User: The site on this target, a RinA family phage transcriptional regulator from Monoglobus, mixes charged and polar side chains with exposed greasy ones. How does a 70-residue minibinder cover the greasy parts while giving the polar groups partners in place of water?

Target sequence: MKFSNADQVKKWLRLLPVARKEMNAKISFYNQLINDFTRVEYTENEIVRNGLSKNTYKGEINNVHFYRSQIEECKKKYDKLLKDWERLSKLLDSEEITLITEKYLKGNSWDSMEFVMFYSRRQCFRILERAAEKLIGETVGE

Starting binder: MSEEELKKEAKKIVEDILENGNLFITFDELVEIVGEDKAIIAYQALVLVTNMGMDLDSAIEKAVETKKRR

Predicted structure:
């Protein structure tokens, strides 16, 4: 994808916190599944005797493997976005990199940005616009 | 809390974040842990240190000065 205007750059930047949030949600859910399994240890005999079938136990193992693969997929997606960001950031000033890092990599809300940055809210929007304009014509997703 | 105590507490918070590698914390998350007054100083100092290469003591002083103007 090649950026045709500043709005496309800003739309792409919003993918960063979304991808990170998606990855972290799947990690949290996977950790809950693992904790549930490791908290209660069942022998094969206990599984049969207590009403857990081999099919139910097998299904739980398959769910763990499935969610692990989903985490790996989300991580690859996020890593690709980060690699593109790292390359694009070389075209930007330290102010612009700082703003985008705090807003789009860390995921600070716009309401929080007045306490995060040394600039007024209006100045932060101006810095964002300046950064986006510098990235017009650049490519991502290759 | 006195300004001097606030600086000391904020410095400790930033040191803990840097030591433990929790560099992706948001401002709102830090407010939940340490309260708004400390978070305002500590988070701005963290940004100055990590993103702009400022030494921590100078970053704390600048963050306090910025809070006073608001």
């Amino acid at each position: 994808m090649k950026f045709s205007n500043a709005d496309q750059v800003k739309k792409w930047l919003r993918l960063l916190p979304v991808a990170r949030k998606e990855m972290n949600a799947k990690i949290s859910f996977y950790n809950q599944l693992i904790n549930d399994f490791t908290r209660v240890e069942y022998t094969e005999n206990e599984i049969v005797r207590n009403g857990l079938s081999k099919n139910t136990y097998k299904g739980e193992i398959n769910n763990v493997h499935f969610y692990r693969s989903q985490i790996e997929e989300c991580k690859k997606k996020y890593d690709k976005l980060l690699k593109d960001w790292e390359r694009l950031s070389k075209l930007l000033d330290s102010e612009e990199i700082t703003l985008i890092t705090e807003k789009y990599l860390k995921g600070n809300s716009w309401d929080s940005m007045e306490f995060v940055m040394f600039y007024s809210r209006r100045q932060c929007f101006r810095i964002l616009e300046r950064a986006a304009e510098k990235l017009i014509g650049e490519t991502v997703g290759e | 809390m006195s300004e001097e105590e606030l600086k000391k507490e904020a410095k400790k918070i930033v040191e803990d974040i840097l030591e433990n590698g929790n560099l992706f914390i948001t401002f709102d998350e830090l407010v939940e842990i340490v309260g708004e007054d400390k978070a305002i100083i500590a988070y701005q100092a963290l940004v100055l240190v990590t993103n702009m290469g400022m030494d921590l003591d100078s970053a704390i002083e600048k963050a306090v000065e910025t809070k006073k103007r608001r």

Reply: That depends on the shape and chemistry at each position. Each mutant carries a swap in the binder and is compared with the template, the best design so far. All structures and changes in binding here are predictions, not measurements.

User: Binder L46, in helix 3, has no lasting contact with the target. Is L46A predicted to weaken or strengthen the grip?

Reply: Weaken it. The mutant has no reliably modelled position on the target. Lost contacts don't explain this, though leucine may support the binder's own fold.

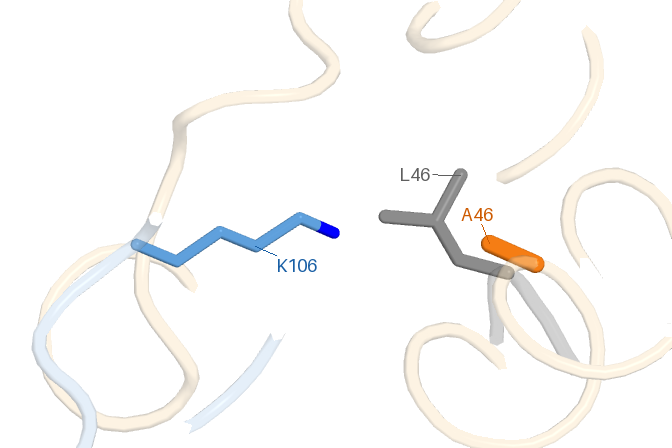
L46A near target K106, with the old side chain gray, the new one orange and the target's residues blue. Each close-up shows one of several predicted models, with close polar atoms joined by dashes; a bond that most other predictions lack is treated as absent in the text.

User: Binder V47, next along the helix, rests against target E102. With V47A as the only difference, would predicted binding stay the same?

Reply: No, it would fall sharply, and the docking becomes uncertain. Alanine is probably too small to fill the space valine occupies.

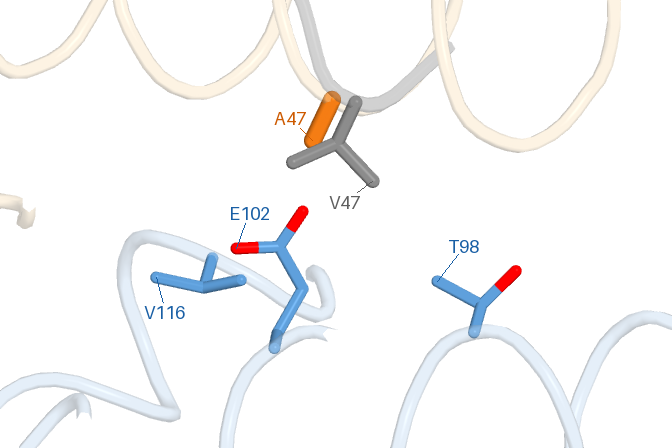
V47A with target T98, E102 and V116.

User: Binder L23, in a loop, hydrogen-bonds through its backbone to target K106. Up, down or flat: where does L23M send computed binding?

Reply: Flat, so the template keeps leucine. Methionine only grazes target K106. Since the original contact uses the backbone, the side chain may matter little.

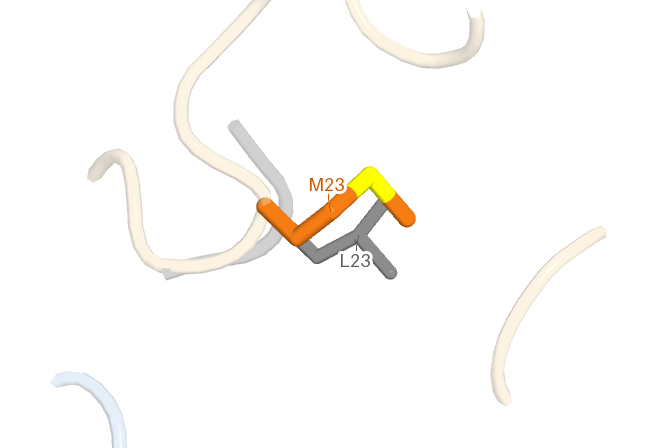
L23M, with no target residue near enough to draw.

User: Binder Y43, in helix 3, hydrogen-bonds to target E102 and N108 and lies against V116. What is the predicted consequence of Y43F?

Reply: Greatly reduced binding, with no dependable placement on the target. Phenylalanine keeps the ring and lacks only the hydroxyl, which suggests that the hydroxyl's hydrogen bonds help anchor the binder.

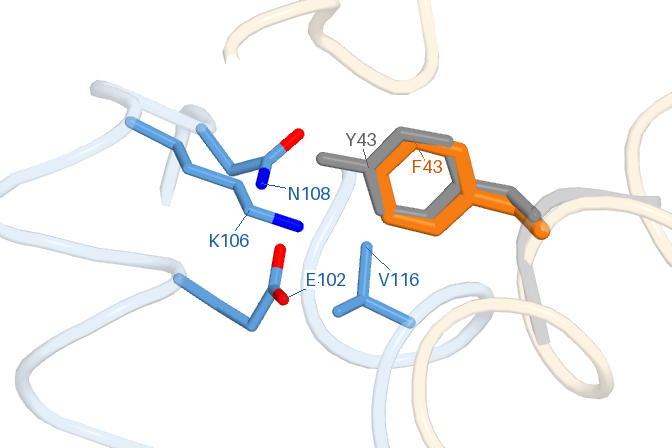
Y43F with target E102, K106, N108 and V116.

User: Binder N51, also in helix 3, touches target T98 and hydrogen-bonds to E102. Is N51R predicted to be affinity-enhancing, affinity-reducing or neutral?

Reply: Affinity-reducing, and no clear binding arrangement emerges. Arginine could in principle pair with target E102, but it is probably too long to reproduce the short amide's hydrogen bond.

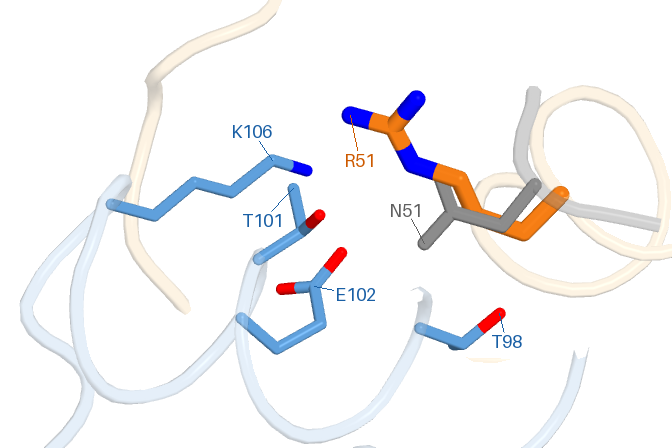
N51R with target T98, T101, E102 and K106.

User: Binder F24, a loop residue, nestles against target R20, L105 and K106. Is modelled binding weaker or stronger with F24P?

Reply: Much weaker, and where the binder sits is left in doubt. Proline has little reach and restricts the backbone, so it may both remove packing and distort the loop.

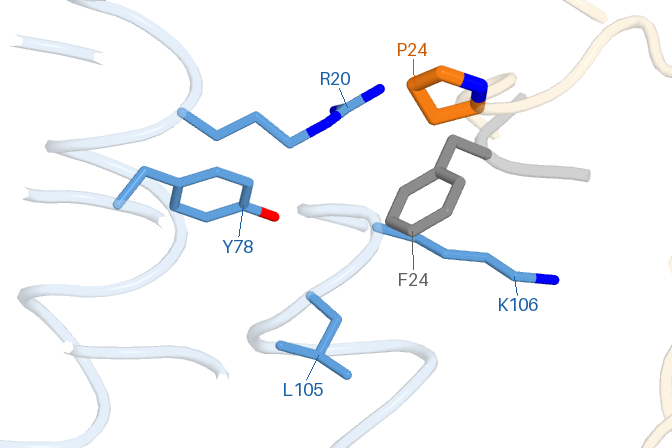
F24P, overlaid on the template's pose, with target R20, Y78, L105 and K106.

User: Back at binder N51, beside target T98 and E102, does N51I weaken or strengthen the predicted grip?

Reply: It weakens it greatly, leaving no trustworthy model of the complex. Isoleucine's side chain cannot hydrogen-bond to target E102. Taken with the arginine mutant, this suggests the position needs both polarity and compactness.

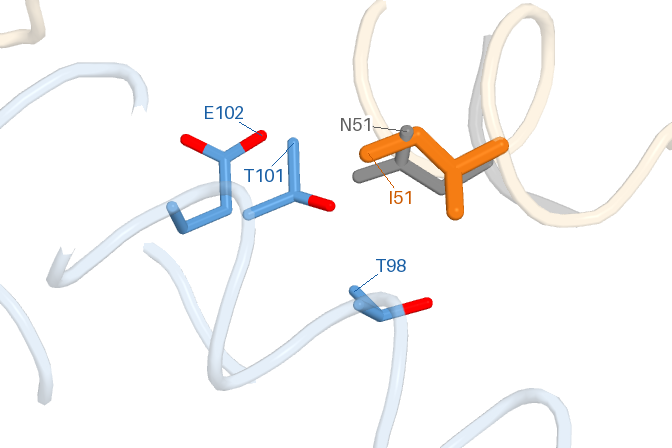
N51I with target T98, T101 and E102.

User: Binder I40, in helix 3, leans on target F115. Would I40V alone leave computed binding the same?

Reply: Yes, about the same, and isoleucine stays. Valine, one carbon smaller, just brushes target F115, so close packing here seems to contribute little.

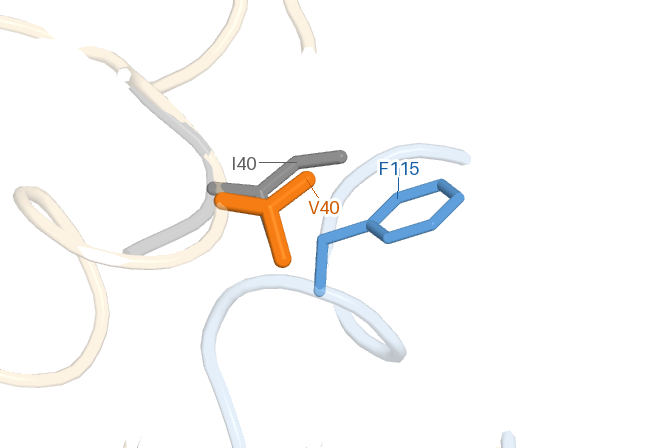
I40V with target F115.

User: Y43H replaces the binder tyrosine that links target E102 and N108. Does predicted binding go up, go down or stay flat?

Reply: Down, with no assured docking. Histidine offers a ring that can hydrogen-bond, but it is shorter and probably cannot reach the same partners as tyrosine's hydroxyl.

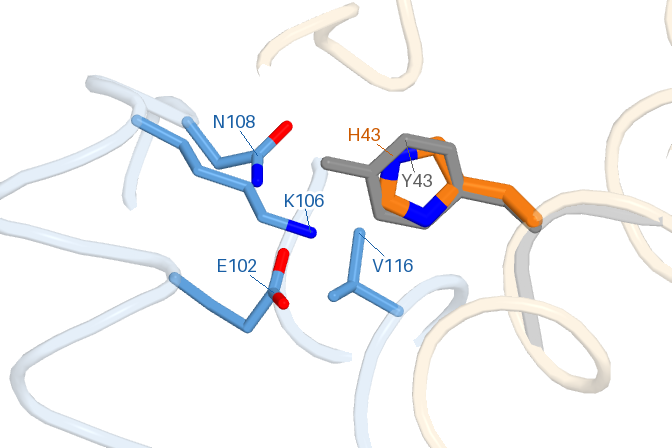
Y43H with target E102, K106, N108 and V116.

User: Y43E puts an acid in place of that same tyrosine, which also covers target V116. How would you summarise the expected effect?

Reply: Severely reduced binding, and the complex cannot be modelled with confidence. Glutamate gives up the ring and likely brings a negative charge close to target E102, which would repel it.

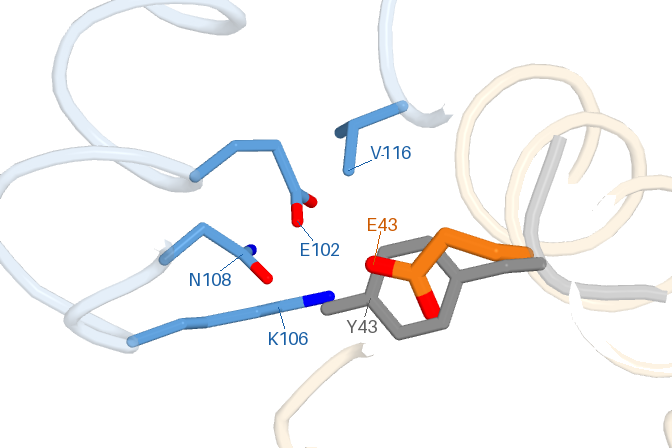
Y43E, overlaid on the template's pose, with target E102, K106, N108 and V116.

User: F24Y adds a hydroxyl to the binder ring lying against target R20, L105 and K106. Does it enhance predicted affinity, reduce it or count as neutral?

Reply: It is neutral and is not carried forward. Of those partners, tyrosine retains only target R20, while binder T26 gains contact with target N108. The losses and the gain may roughly cancel.

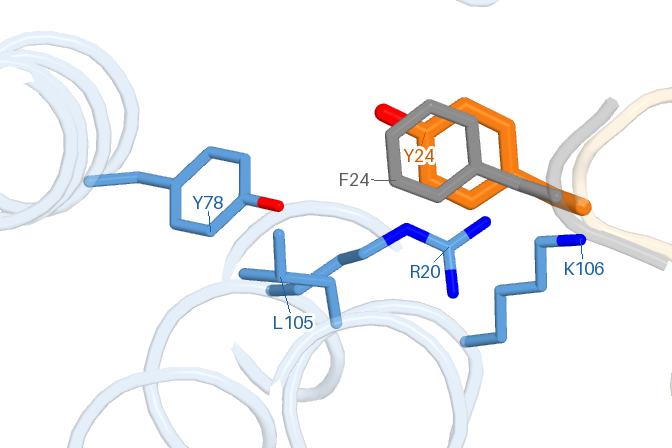
F24Y with target R20, Y78, L105 and K106.

User: L46R places a positive charge where the binder's leucine has no regular target partner. Weaker or stronger, by prediction?

Reply: Weaker. Arginine forms a salt bridge with target E102 but also sits near the positive K106. Binder F24 loses its packing against target K106, and binder F27 against target V116. Repulsion and disturbed packing probably outweigh the bridge, and as with alanine, any structural support from leucine may be lost.

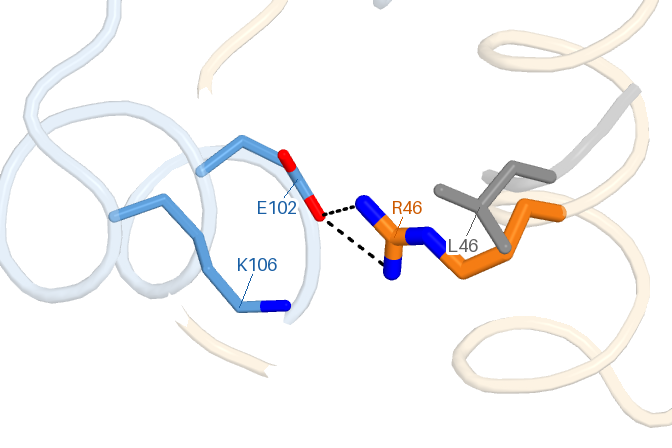
L46R with target E102 and K106.

User: Binder V47 sits against target E102. Is V47R expected to loosen or tighten the grip?

Reply: Loosen it greatly, with no convincing bound arrangement. Despite its complementary charge, arginine is probably too bulky. Since alanine also does badly, the space seems to suit something of valine's size.

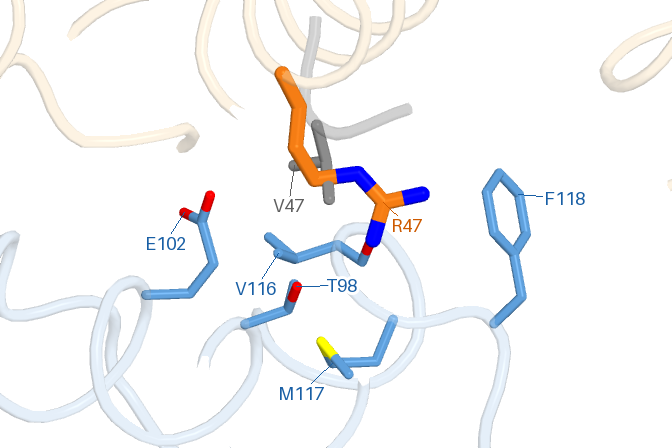
V47R with target T98, E102, V116, M117 and F118.

User: F24M removes the binder's ring from beside target R20, L105 and K106. With only that swap, would predicted binding remain the same?

Reply: No, it would increase, and this mutant becomes the template. Methionine touches the same target residues, so the contacts alone don't explain the gain. Its flexible, nonpolar chain may fit among them better than a rigid ring does.

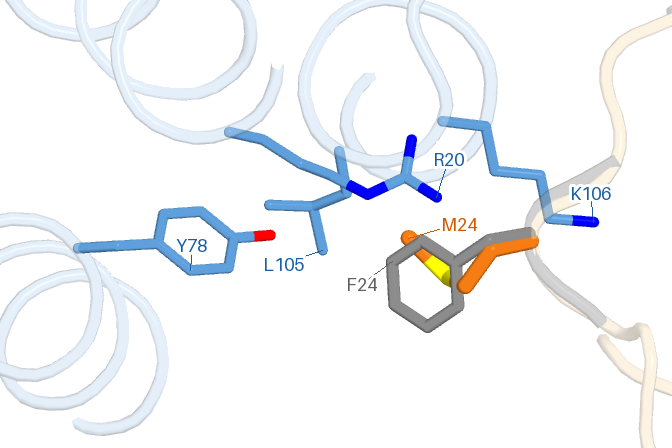
F24M with target R20, Y78, L105 and K106.

User: In this template, binder Q44 in helix 3 hydrogen-bonds to the backbone of target F115 and M117 and touches F115 and F118. Is computed binding up, down or flat with Q44Y?

Reply: Up, so Y44 joins M24 in the template. Tyrosine trades those hydrogen bonds for packing against target M117 and F118. Binder T66 and R70 also settle against target F118, and R70 bonds to its backbone instead of that of target E114. Binder F27 loses contact with target V116, and binder L48 with target F118. A broad aromatic face likely suits this greasy patch better than an amide.

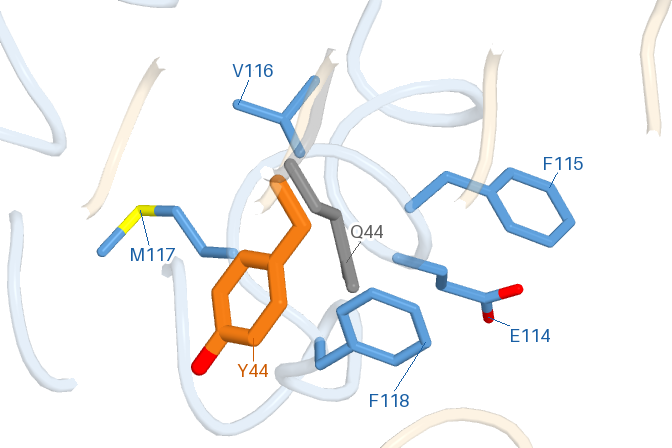
Q44Y with target E114, F115, V116, M117 and F118.

User: Binder E36, early in helix 3, only skims target F115. What does E36K mean for predicted binding?

Reply: Enhanced binding, and the template takes on K36. Lysine lies against target F115, and binder Y43 adds packing against target E102, though binder R70 loses its bond to the target F118 backbone. Lysine's longer hydrocarbon stretch may cover the ring better. It shows no salt bridge to the target, so the role of charge is unclear.

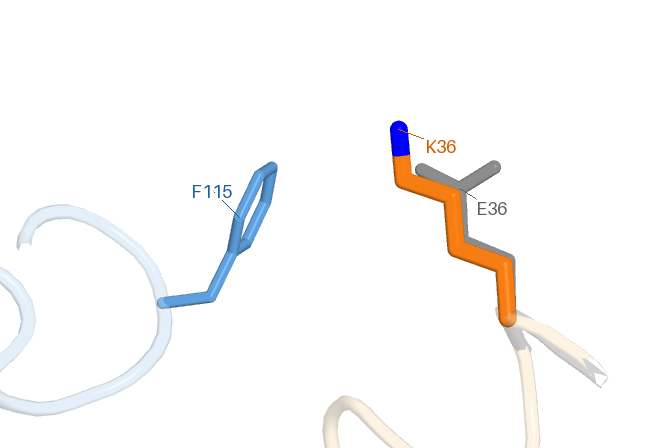
E36K with target F115.

User: Binder Y44 now rests on target M117 and F118. Would you class Y44G as enhancing, reducing or neutral for modelled affinity?

Reply: Strongly reducing, so tyrosine stays. Glycine scarcely reaches target F115 and F118. Binder L48 regains target F118, but binder M24, Y43 and R70 lose packing against target L105, E102 and F118, respectively. Removing the ring seems to unsettle the wider interface, and glycine may also destabilise the helix.

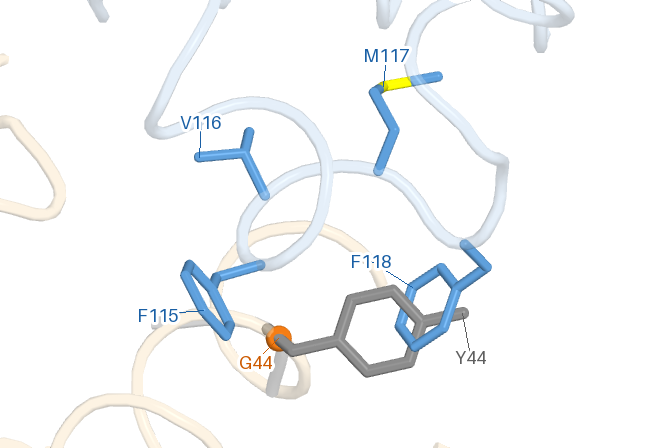
Y44G with target F115, V116, M117 and F118.

User: Binder I60, in helix 4, makes no sustained contact with the target. Is binding predicted to be weaker or stronger with I60V?

Reply: Neither, and the template is unchanged. Valine finds no lasting target partner either, and the binder presumably tolerates the small trim.

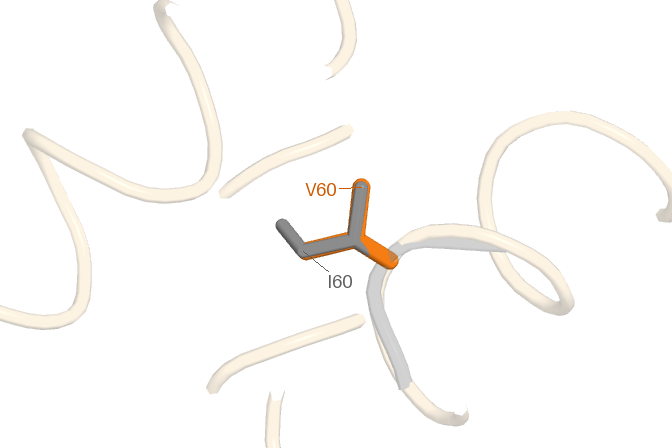
I60V, with no target residue near enough to draw.

User: Which design comes out best overall?

Reply: The one carrying F24M, Q44Y and E36K. It is predicted to bind far better than the starting binder, and its interface is modelled with confidence.

Its sequence: MSEEELKKEAKKIVEDILENGNLMITFDELVEIVGKDKAIIAYYALVLVTNMGMDLDSAIEKAVETKKRR

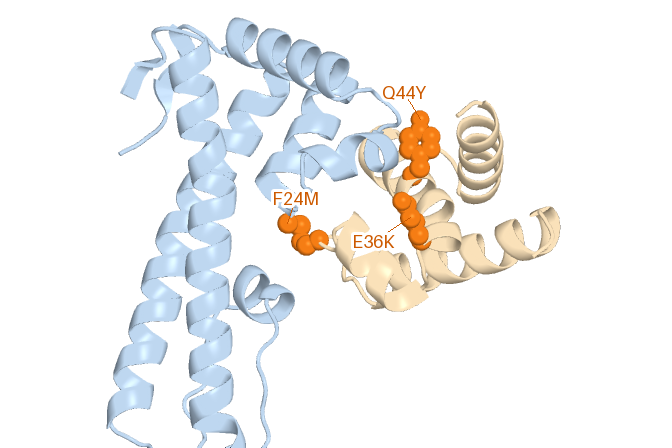
The whole final complex, with the target pale blue, the binder pale orange and the side chains changed by F24M, E36K and Q44Y as orange spheres.

User: What does this target want from a binder?

Reply: The predictions favor precisely placed, uncharged partners around target E102. Binder position 43 wants tyrosine, which hydrogen-bonds to target E102 and N108. Position 51 wants a short polar side chain like asparagine, and position 47 a compact nonpolar one like valine.

Around that centre they favor nonpolar packing: methionine at binder 24 against target R20, L105 and K106, tyrosine at binder 44 over target M117 and F118, and lysine at binder 36 along target F115. Binder F27 and D28 also hydrogen-bond to target N108 and S112, respectively, though no swap tests them. Binder positions 23, 40 and 60 tolerate the conservative swaps tried, while L46 is best kept despite lacking a steady target contact.

The predictions disfavor reaching for target E102 with arginine from binder 46, 47 or 51. They also argue against shrinking V47, making position 51 greasy, replacing Y43 even with another ring, and putting proline at 24 or glycine at 44.